Biochemist: The target is a DUF7417 domain-containing protein: MSRMGELVIDMISYESGELDSDDAMDLFATLIKSGMAWTLQGDYGRTARALIDRGLIDEDGDITPLVLEVDWL

The starting binder is a nanobody: EVQVVESGGGLVQPGGSLRLSCAASGFSSSTSPFEIGWYRQAPGNQHERVAIINSRGSTYYPDSVKGRFTISRDNAKNTGYLQMNSLKSEDTAVYYCATLILGRGLGEFDYWGQGTQVTVSS

Predicted starting complex, target first:
């Protein structure tokens, strides 16, 4: 199976609400690394930016070590 | 809709123990949280991270609770746990569970519970 075929399957599962969160993190890492996050429909770009802004994935598409910083005050 | 519900809080004497639970629901059984975290807030203070666990087994604890608190998770039940031992009066706070659930196809992925009160008093 091609790498593009695997990516499309994951995107379909994500859009259906059926993708495990761990696999969804890997999906967005791949989309950011490839630059596709910024060319797909806008929900992908917004979610990718939110993940980067939260420090969960860096600008190069690498998933960062565990640090969740939530500031709700 | 996604719900995050904390339970297990209560009144305990110094040196005692409590176990908090965090149950997440309202999403497909095919997805589970990437991260589960516990945060606490005492009146007049900012919130403090207490424990975080991710789906890959990594954990974080601040020095204030390290060695006394243990976070764990049961992905089959979408539930996180915080075992709190050797409790001190300064642990008194409302404890909140936060989850990061990404596989839903929505731009929103952070979900919080309502909090559960923990009071450590003689």
């Amino acid at each position: 199976m091609s790498r593009m075929g695997e990516l499309v399957i994951d995107m379909i599962s994500y859009e259906s609400g059926e993708l495990d969160s761990d696999d969804a993190m890997d999906l967005f890492a791949t989309l950011i690394k490839s630059g596709m996050a910024w060319t797909l429909q806008g929900d992908y770009g917004r979610t990718a930016r939110a993940l980067i802004d939260r420090g969960l994935i860096d600008e190069d598409g690498d998933i960062t070590p565990l640090v969740l910083e939530v500031d709700w005050l | 809709e996604v719900q995050v519900v904390e339970s297990g809080g209560g009144l305990v004497q110094p040196g005692g123990s409590l176990r908090l639970s965090c149950a997440a629901s309202g999403f497909s059984s095919s997805t589970s949280p990437f991260e589960i975290g516990w945060y606490r807030q005492a009146p007049g203070n900012q919130h403090e991270r207490v424990a975080i666990i991710n789906s890959r087994g990594s954990t974080y604890y601040p020095d204030s609770v390290k060695g006394r608190f243990t976070i764990s998770r049961d992905n089959a039940k979408n539930t996180g746990y915080l075992q709190m031992n050797s409790l001190k009066s300064e642990d008194t706070a409302v404890y909140y569970c936060a989850t990061l659930i990404l596989g839903r196809g929505l731009g929103e992925f952070d979900y919080w519970g309502q909090g559960t009160q923990v009071t450590v008093s003689s």

Where do they meet?

Structural biologist: With sequential numbering rather than an antibody scheme, the binder's CDR1 follows the target's acidic stretch from Glu18 to Asp22. CDR3 covers a largely hydrophobic patch around target Met25, Leu51 and Leu56, while CDR2 and the framework meet the target's tail, from Leu66 to Trp72. The structures and changes in binding are all predictions, not measurements.

Biochemist: The baseline is the best design so far, initially this one. What does Ile52Val do?

Structural biologist: Ile52, in CDR2, rests against target Leu66 and Leu68. The edit is predicted to be harmless, with no real gain, so it is not kept. The shorter valine reaches only Leu66, suggesting that the Leu68 contact is dispensable here.

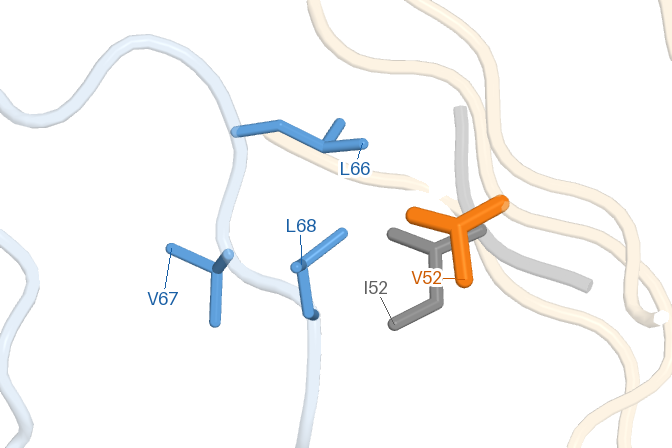
Ile52Val beside target Leu66 and Leu68, with the old side chain gray, the new one orange and target residues blue. Dashes in these pictures mark polar contacts in a single prediction; a bond that most other predictions lack is treated as absent in the text.

Biochemist: What about Asn54Arg, Gly107Thr and Phe109Ile together?

Structural biologist: Asn54, in CDR2, touches target Leu66. In CDR3, Gly107 grazes target Thr47, and Phe109 lies against target Ala50, Leu51, Arg54 and Leu56. The combination is disfavored by the calculation. No reliable pose emerges, and no single edit can be blamed.

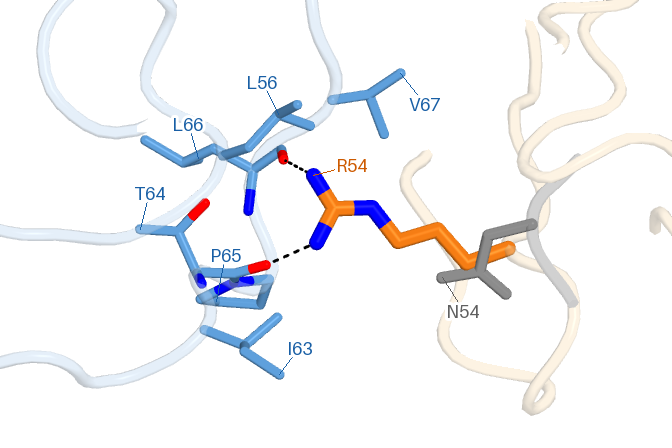
Asn54Arg near target Pro65, Leu66 and Val67.

Biochemist: And Phe34Arg and Gly103Pro with Phe109Ile?

Structural biologist: Phe34, in CDR1, contacts target Ser21 and Met25, Gly103 in CDR3 shares a backbone hydrogen bond with target Leu19, and Phe109 sits as before. The modelled interaction gets much weaker. The pose is uncertain, though losing both aromatic rings and a backbone hydrogen-bond donor could plausibly be costly.

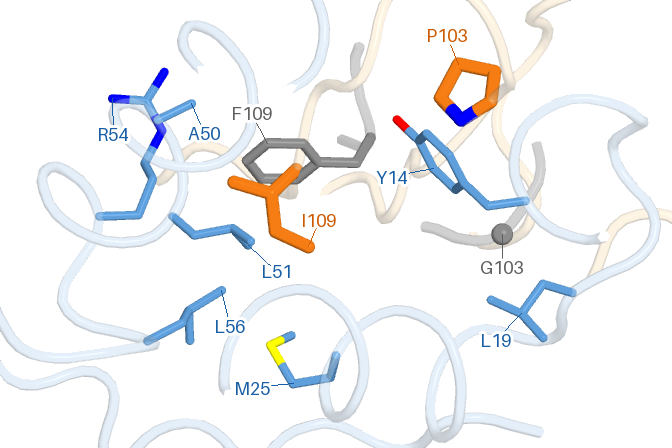
Phe109Ile and Gly103Pro with target Leu19, Leu51, Arg54 and Leu56.

Biochemist: How does Ile53Leu fare?

Structural biologist: Ile53, in CDR2, has no lasting contact with the target. Leucine is inferior by the score. The binder cannot be placed with confidence, so contacts offer no explanation.

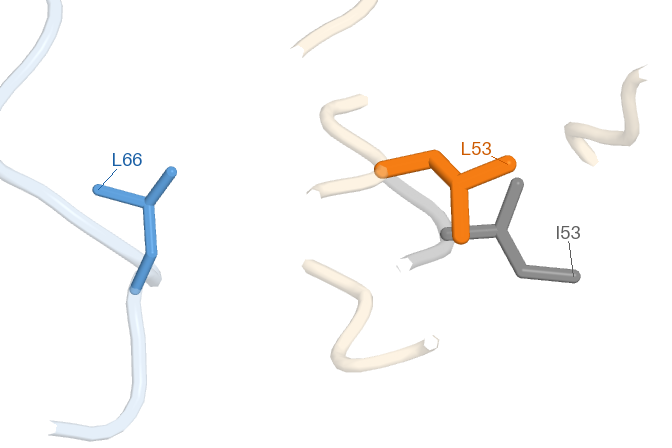
Ile53Leu with target Leu66.

Biochemist: What happens with Ser58Gln?

Structural biologist: Ser58, also in CDR2, leans on target Leu66. The edit is predicted to strengthen binding and joins the baseline. Glutamine keeps that contact, while binder Glu35 and Arg49 gain hydrogen bonds to the backbone of the target's tail, and binder Phe34 reaches target Leu56. Better seating may outweigh the losses, which include hydrogen bonds to target Glu18.

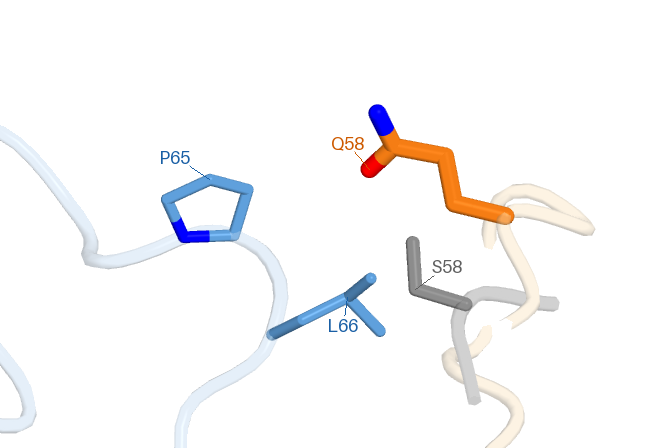
Ser58Gln beside target Pro65 and Leu66.

Biochemist: And Glu35Gln on that baseline?

Structural biologist: Glu35, in CDR1, lies along target Leu66 to Leu68, hydrogen-bonding to their backbone. The modelled interaction gets stronger, and the edit is kept. Glutamine touches target Val67 and bonds to its backbone, while binder Arg49 and Tyr60 settle against target Leu68. A neutral amide, able to donate hydrogen bonds, probably suits this acidic target better than a carboxylate.

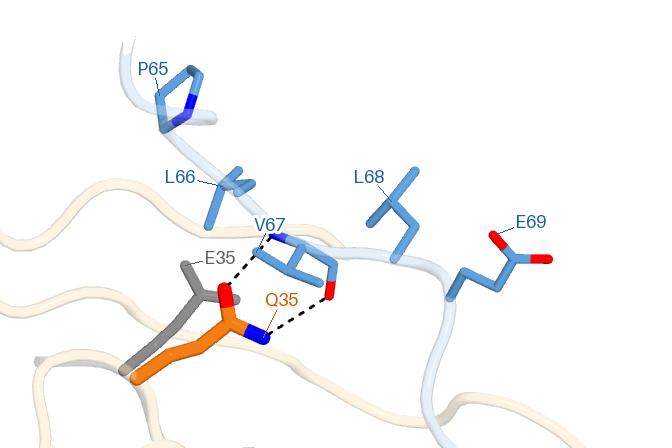
Glu35Gln alongside target Leu66, Val67 and Leu68.

Biochemist: What does Gly107Asp do?

Structural biologist: In this baseline, Gly107 makes no consistent target contact. Aspartate is predicted to be harmful. It finds no partner either, and the binder shifts, its Ser32 losing hydrogen bonds to target Asp20 and Ser21 as other bonds form. The loop may need glycine's flexibility, or tolerate added negative charge poorly.

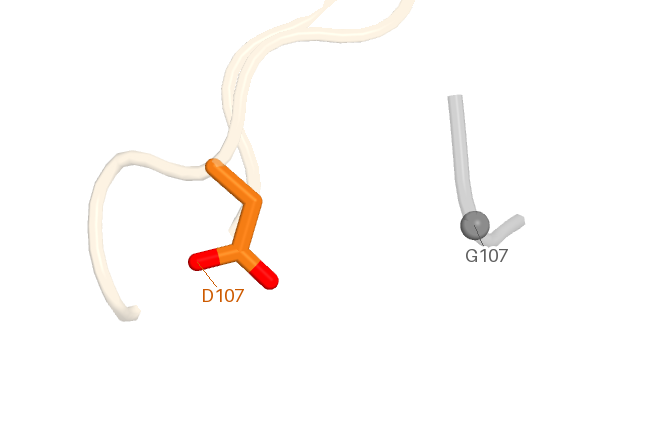
Gly107Asp, with the old binder laid onto the new pose and no target residue close enough to draw.

Biochemist: What about Phe109Gln alone?

Structural biologist: The ring covers target Ala50, Leu51, Arg54 and Leu56. This edit is predicted to weaken binding greatly. Glutamine only brushes target Arg54, so the likely cost is leaving a hydrophobic patch uncovered.

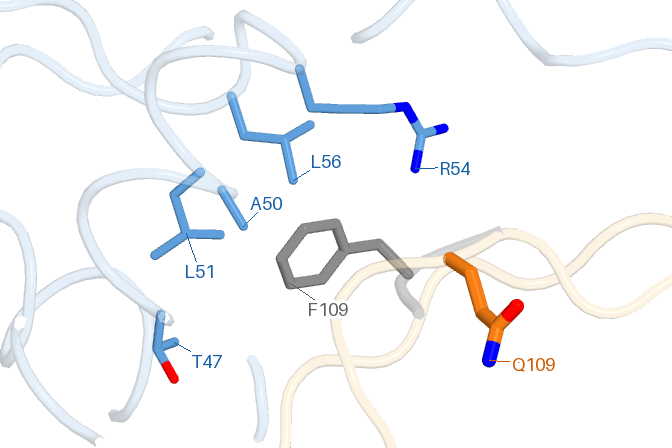
Phe109Gln with target Ala50, Leu51, Arg54 and Leu56.

Biochemist: And Phe109Lys, replacing the same ring?

Structural biologist: It is strongly disfavored by the calculation. Lysine holds no stable contact, although binder Glu108 moves against target Leu51. A flexible, charged chain seems a poor substitute on this nonpolar surface, especially beside target Arg54.

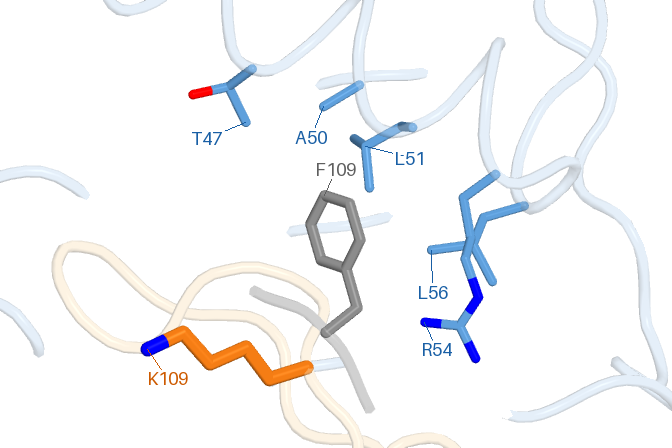
Phe109Lys with target Ala50, Leu51, Arg54 and Leu56.

Biochemist: How does the trial combining Tyr60Asp, Gly103Ser and Gly105Asn turn out?

Structural biologist: Tyr60, in CDR2, rests on target Leu68. In CDR3, Gly103 now just grazes target Tyr14, and Gly105 has no regular partner. The set is predicted to be helpful and becomes the baseline. Aspartate retains the Leu68 contact, while serine and asparagine lightly touch the target around Gly17. Binder Ile52 gains contact with target Leu66, and binder Arg104 trades a hydrogen bond to target Glu15 for a salt bridge with target Asp43. These indirect gains may explain the result, but no edit can be credited alone.

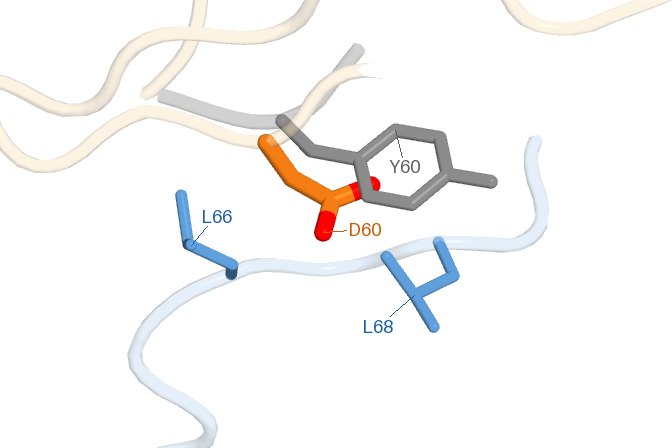
Tyr60Asp near target Leu66 and Leu68.

Biochemist: What follows from Phe34Gly?

Structural biologist: Phe34 now spans target Ser21, Met25 and Leu56. Glycine is far inferior by the score. It scarcely reaches target Ser21 and Asp22, and binder Ser32 loses its hydrogen bonds to target Asp20. The ring probably both buries nonpolar surface and positions CDR1.

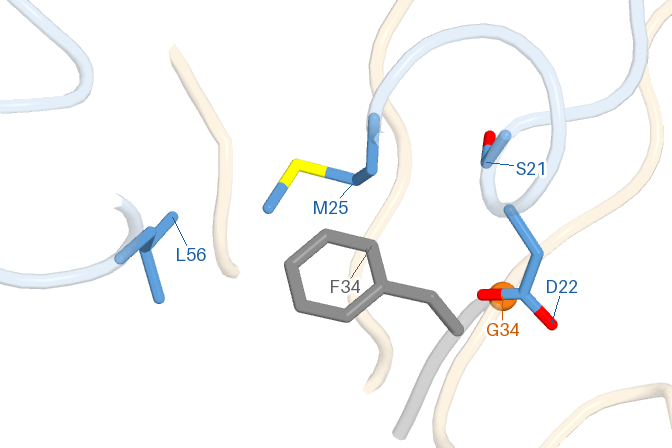
Phe34Gly with target Ser21, Asp22, Met25 and Leu56.

Biochemist: And next door, Pro33Ile?

Structural biologist: Pro33 only skims target Ser21. The modelled interaction gets weaker. Isoleucine makes no lasting contact, binder Ser32 again lets go of target Asp20, and binder Phe34 leaves target Ser21. Proline's rigidity may hold its neighbors in place.

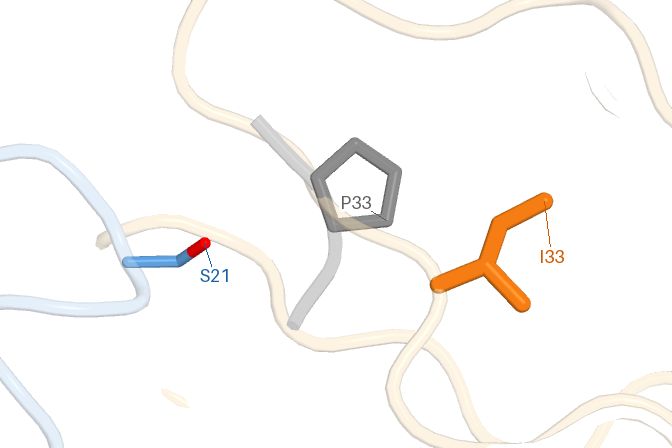
Pro33Ile near target Ser21.

Biochemist: What does Phe109Arg give?

Structural biologist: Phe109 still lies on target Ala50, Leu51, Arg54 and Leu56. Arginine is predicted to weaken binding. It fails to settle on the patch, again suggesting a need for nonpolar packing. Binder Glu108 gains a salt bridge with target Arg54, which may partly compensate.

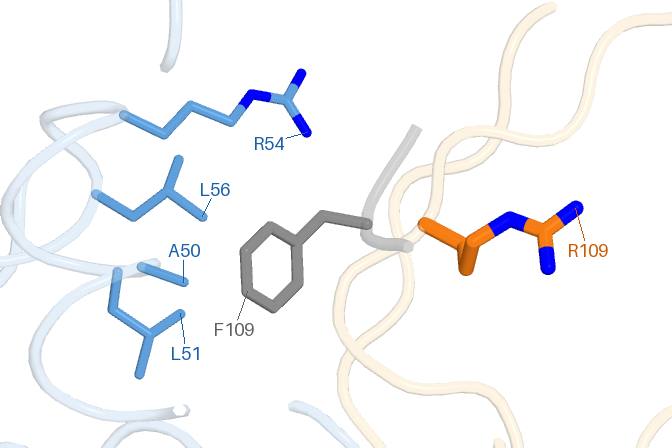
Phe109Arg with target Ala50, Leu51, Arg54 and Leu56.

Biochemist: How about Ile101Thr?

Structural biologist: Ile101, in CDR3, has only a glancing contact with target Ser21. The edit is disfavored by the calculation. Threonine touches just as lightly, but binder Phe34 exchanges target Ser21 and Leu56 for target Ile63. Isoleucine may therefore help position that ring.

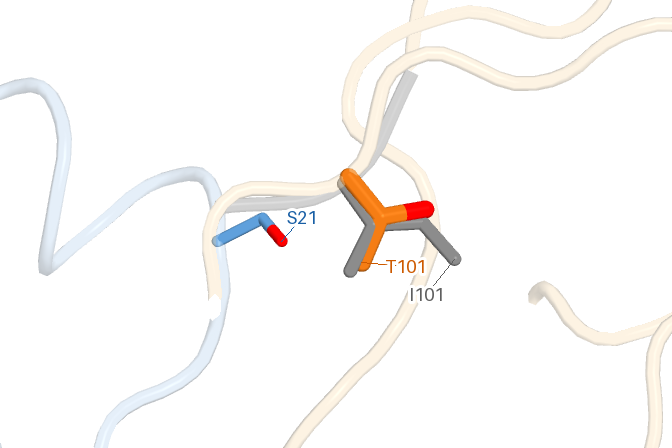
Ile101Thr near target Ser21.

Biochemist: What about Phe34Tyr with the reversions Gln35Glu and Asn105Gly?

Structural biologist: Phe34 contacts target Ser21, Met25 and Leu56, Gln35 bonds to the backbone of target Val67, and Asn105 brushes target Ser16 and Gly17. Together the edits are predicted to be very harmful. Tyrosine touches target Asp22 instead of Leu56, glutamate lies against target Leu66 and Leu68 without the Val67 bond, and glycine grazes target Tyr14. Undoing the earlier glutamine gain probably contributes, but this trial cannot separate the effects.

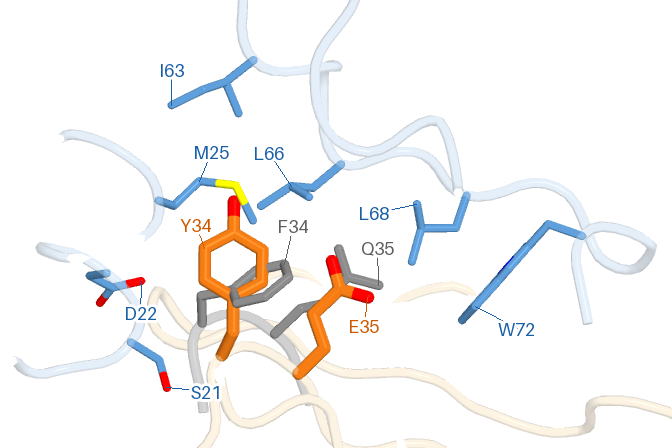
Phe34Tyr and Gln35Glu with target Ser21, Asp22, Met25, Leu66 and Leu68.

Biochemist: What happens with Leu102Gln?

Structural biologist: Leu102, in CDR3, nestles against target Ala24, Met25 and Leu51, with a backbone hydrogen bond to target Ser21. Glutamine is inferior by the score. It keeps the bond and most of the packing but loses Leu51, suggesting that a polar amide suits this hydrophobic spot less well.

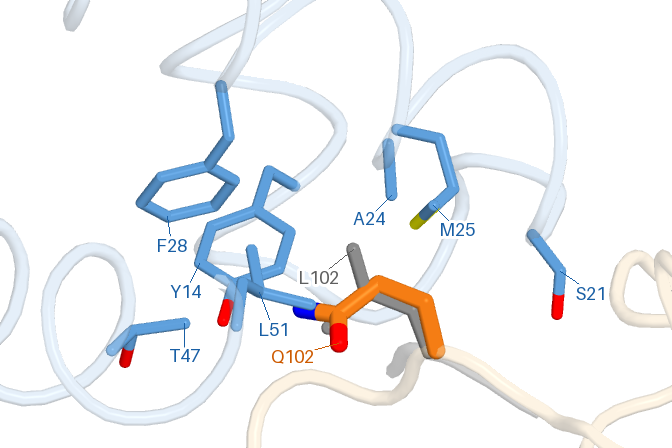
Leu102Gln among target Ser21, Ala24, Met25 and Leu51.

Biochemist: And Ser55Leu?

Structural biologist: Ser55, in CDR2, hydrogen-bonds to target Asp22. With leucine, the modelled interaction gets weaker. The new side chain touches that aspartate but cannot bond to it, probably leaving the carboxylate short of a polar partner.

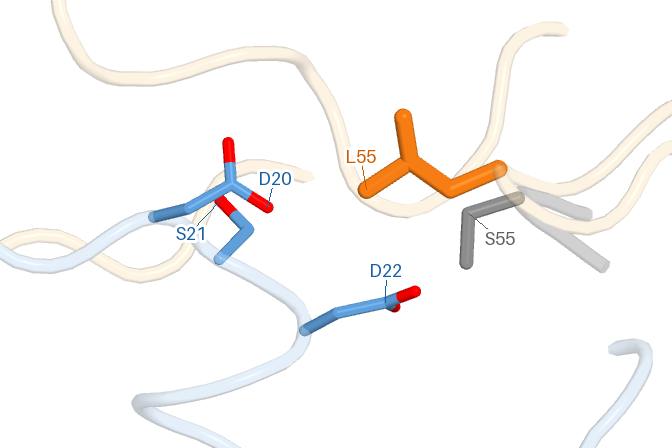
Ser55Leu beside target Asp20, Ser21 and Asp22.

Biochemist: What does Asn54Leu do?

Structural biologist: Asn54 now bonds to the backbone of target Pro65 and touches target Leu66. The edit is predicted to be harmful. Leucine preserves the packing but loses the bond, and binder Asp60 parts from target Leu68. Similar bulk apparently cannot replace the amide's hydrogen bonding.

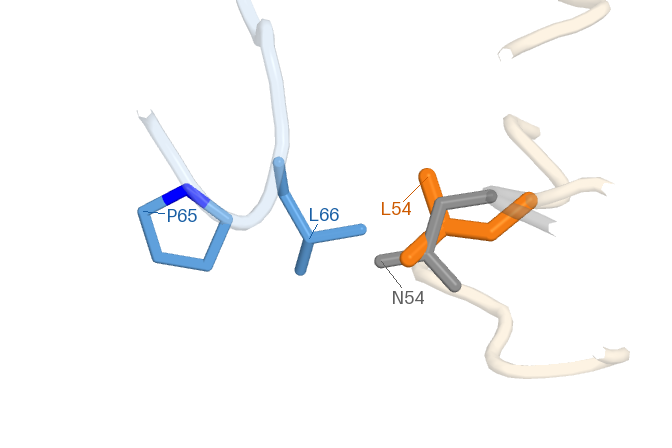
Asn54Leu beside target Pro65 and Leu66.

Biochemist: Which design is best overall?

Structural biologist: The one carrying Glu35Gln, Ser58Gln, Tyr60Asp, Gly103Ser and Gly105Asn. It is far superior to the start by the score, and its interface is predicted with confidence. Its sequence is: EVQVVESGGGLVQPGGSLRLSCAASGFSSSTSPFQIGWYRQAPGNQHERVAIINSRGQTDYPDSVKGRFTISRDNAKNTGYLQMNSLKSEDTAVYYCATLILSRNLGEFDYWGQGTQVTVSS

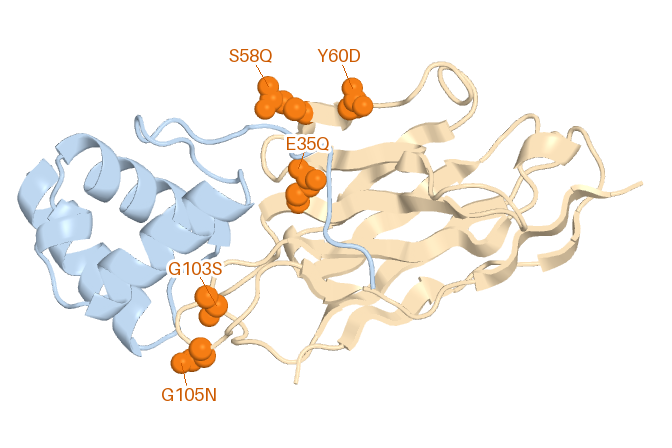
The final complex, with the target pale blue, the binder pale orange and side chains that differ from the start as orange spheres.

Biochemist: So what does this target want from a binder?

Structural biologist: The predictions favor hydrophobic side chains over target Met25, Leu51 and Leu56: phenylalanine at binder positions 34 and 109, and leucine at 102. Along the target's tail they favor neutral amides, with binder Gln35 and Asn54 bonding to backbone and Gln58 resting on target Leu66. Binder Ser55 supplies a small hydrogen-bond donor for target Asp22, while binder Asp60, Ser103 and Asn105 are supported only as a set.

The calculations argue against polar or charged replacements on the hydrophobic patch, removing the ring at 34, an acid at 35, and leucine at 54 or 55. They also favor keeping binder Pro33, Ile53, Ile101 and Gly107, which hardly touch the target but may shape the loops that do.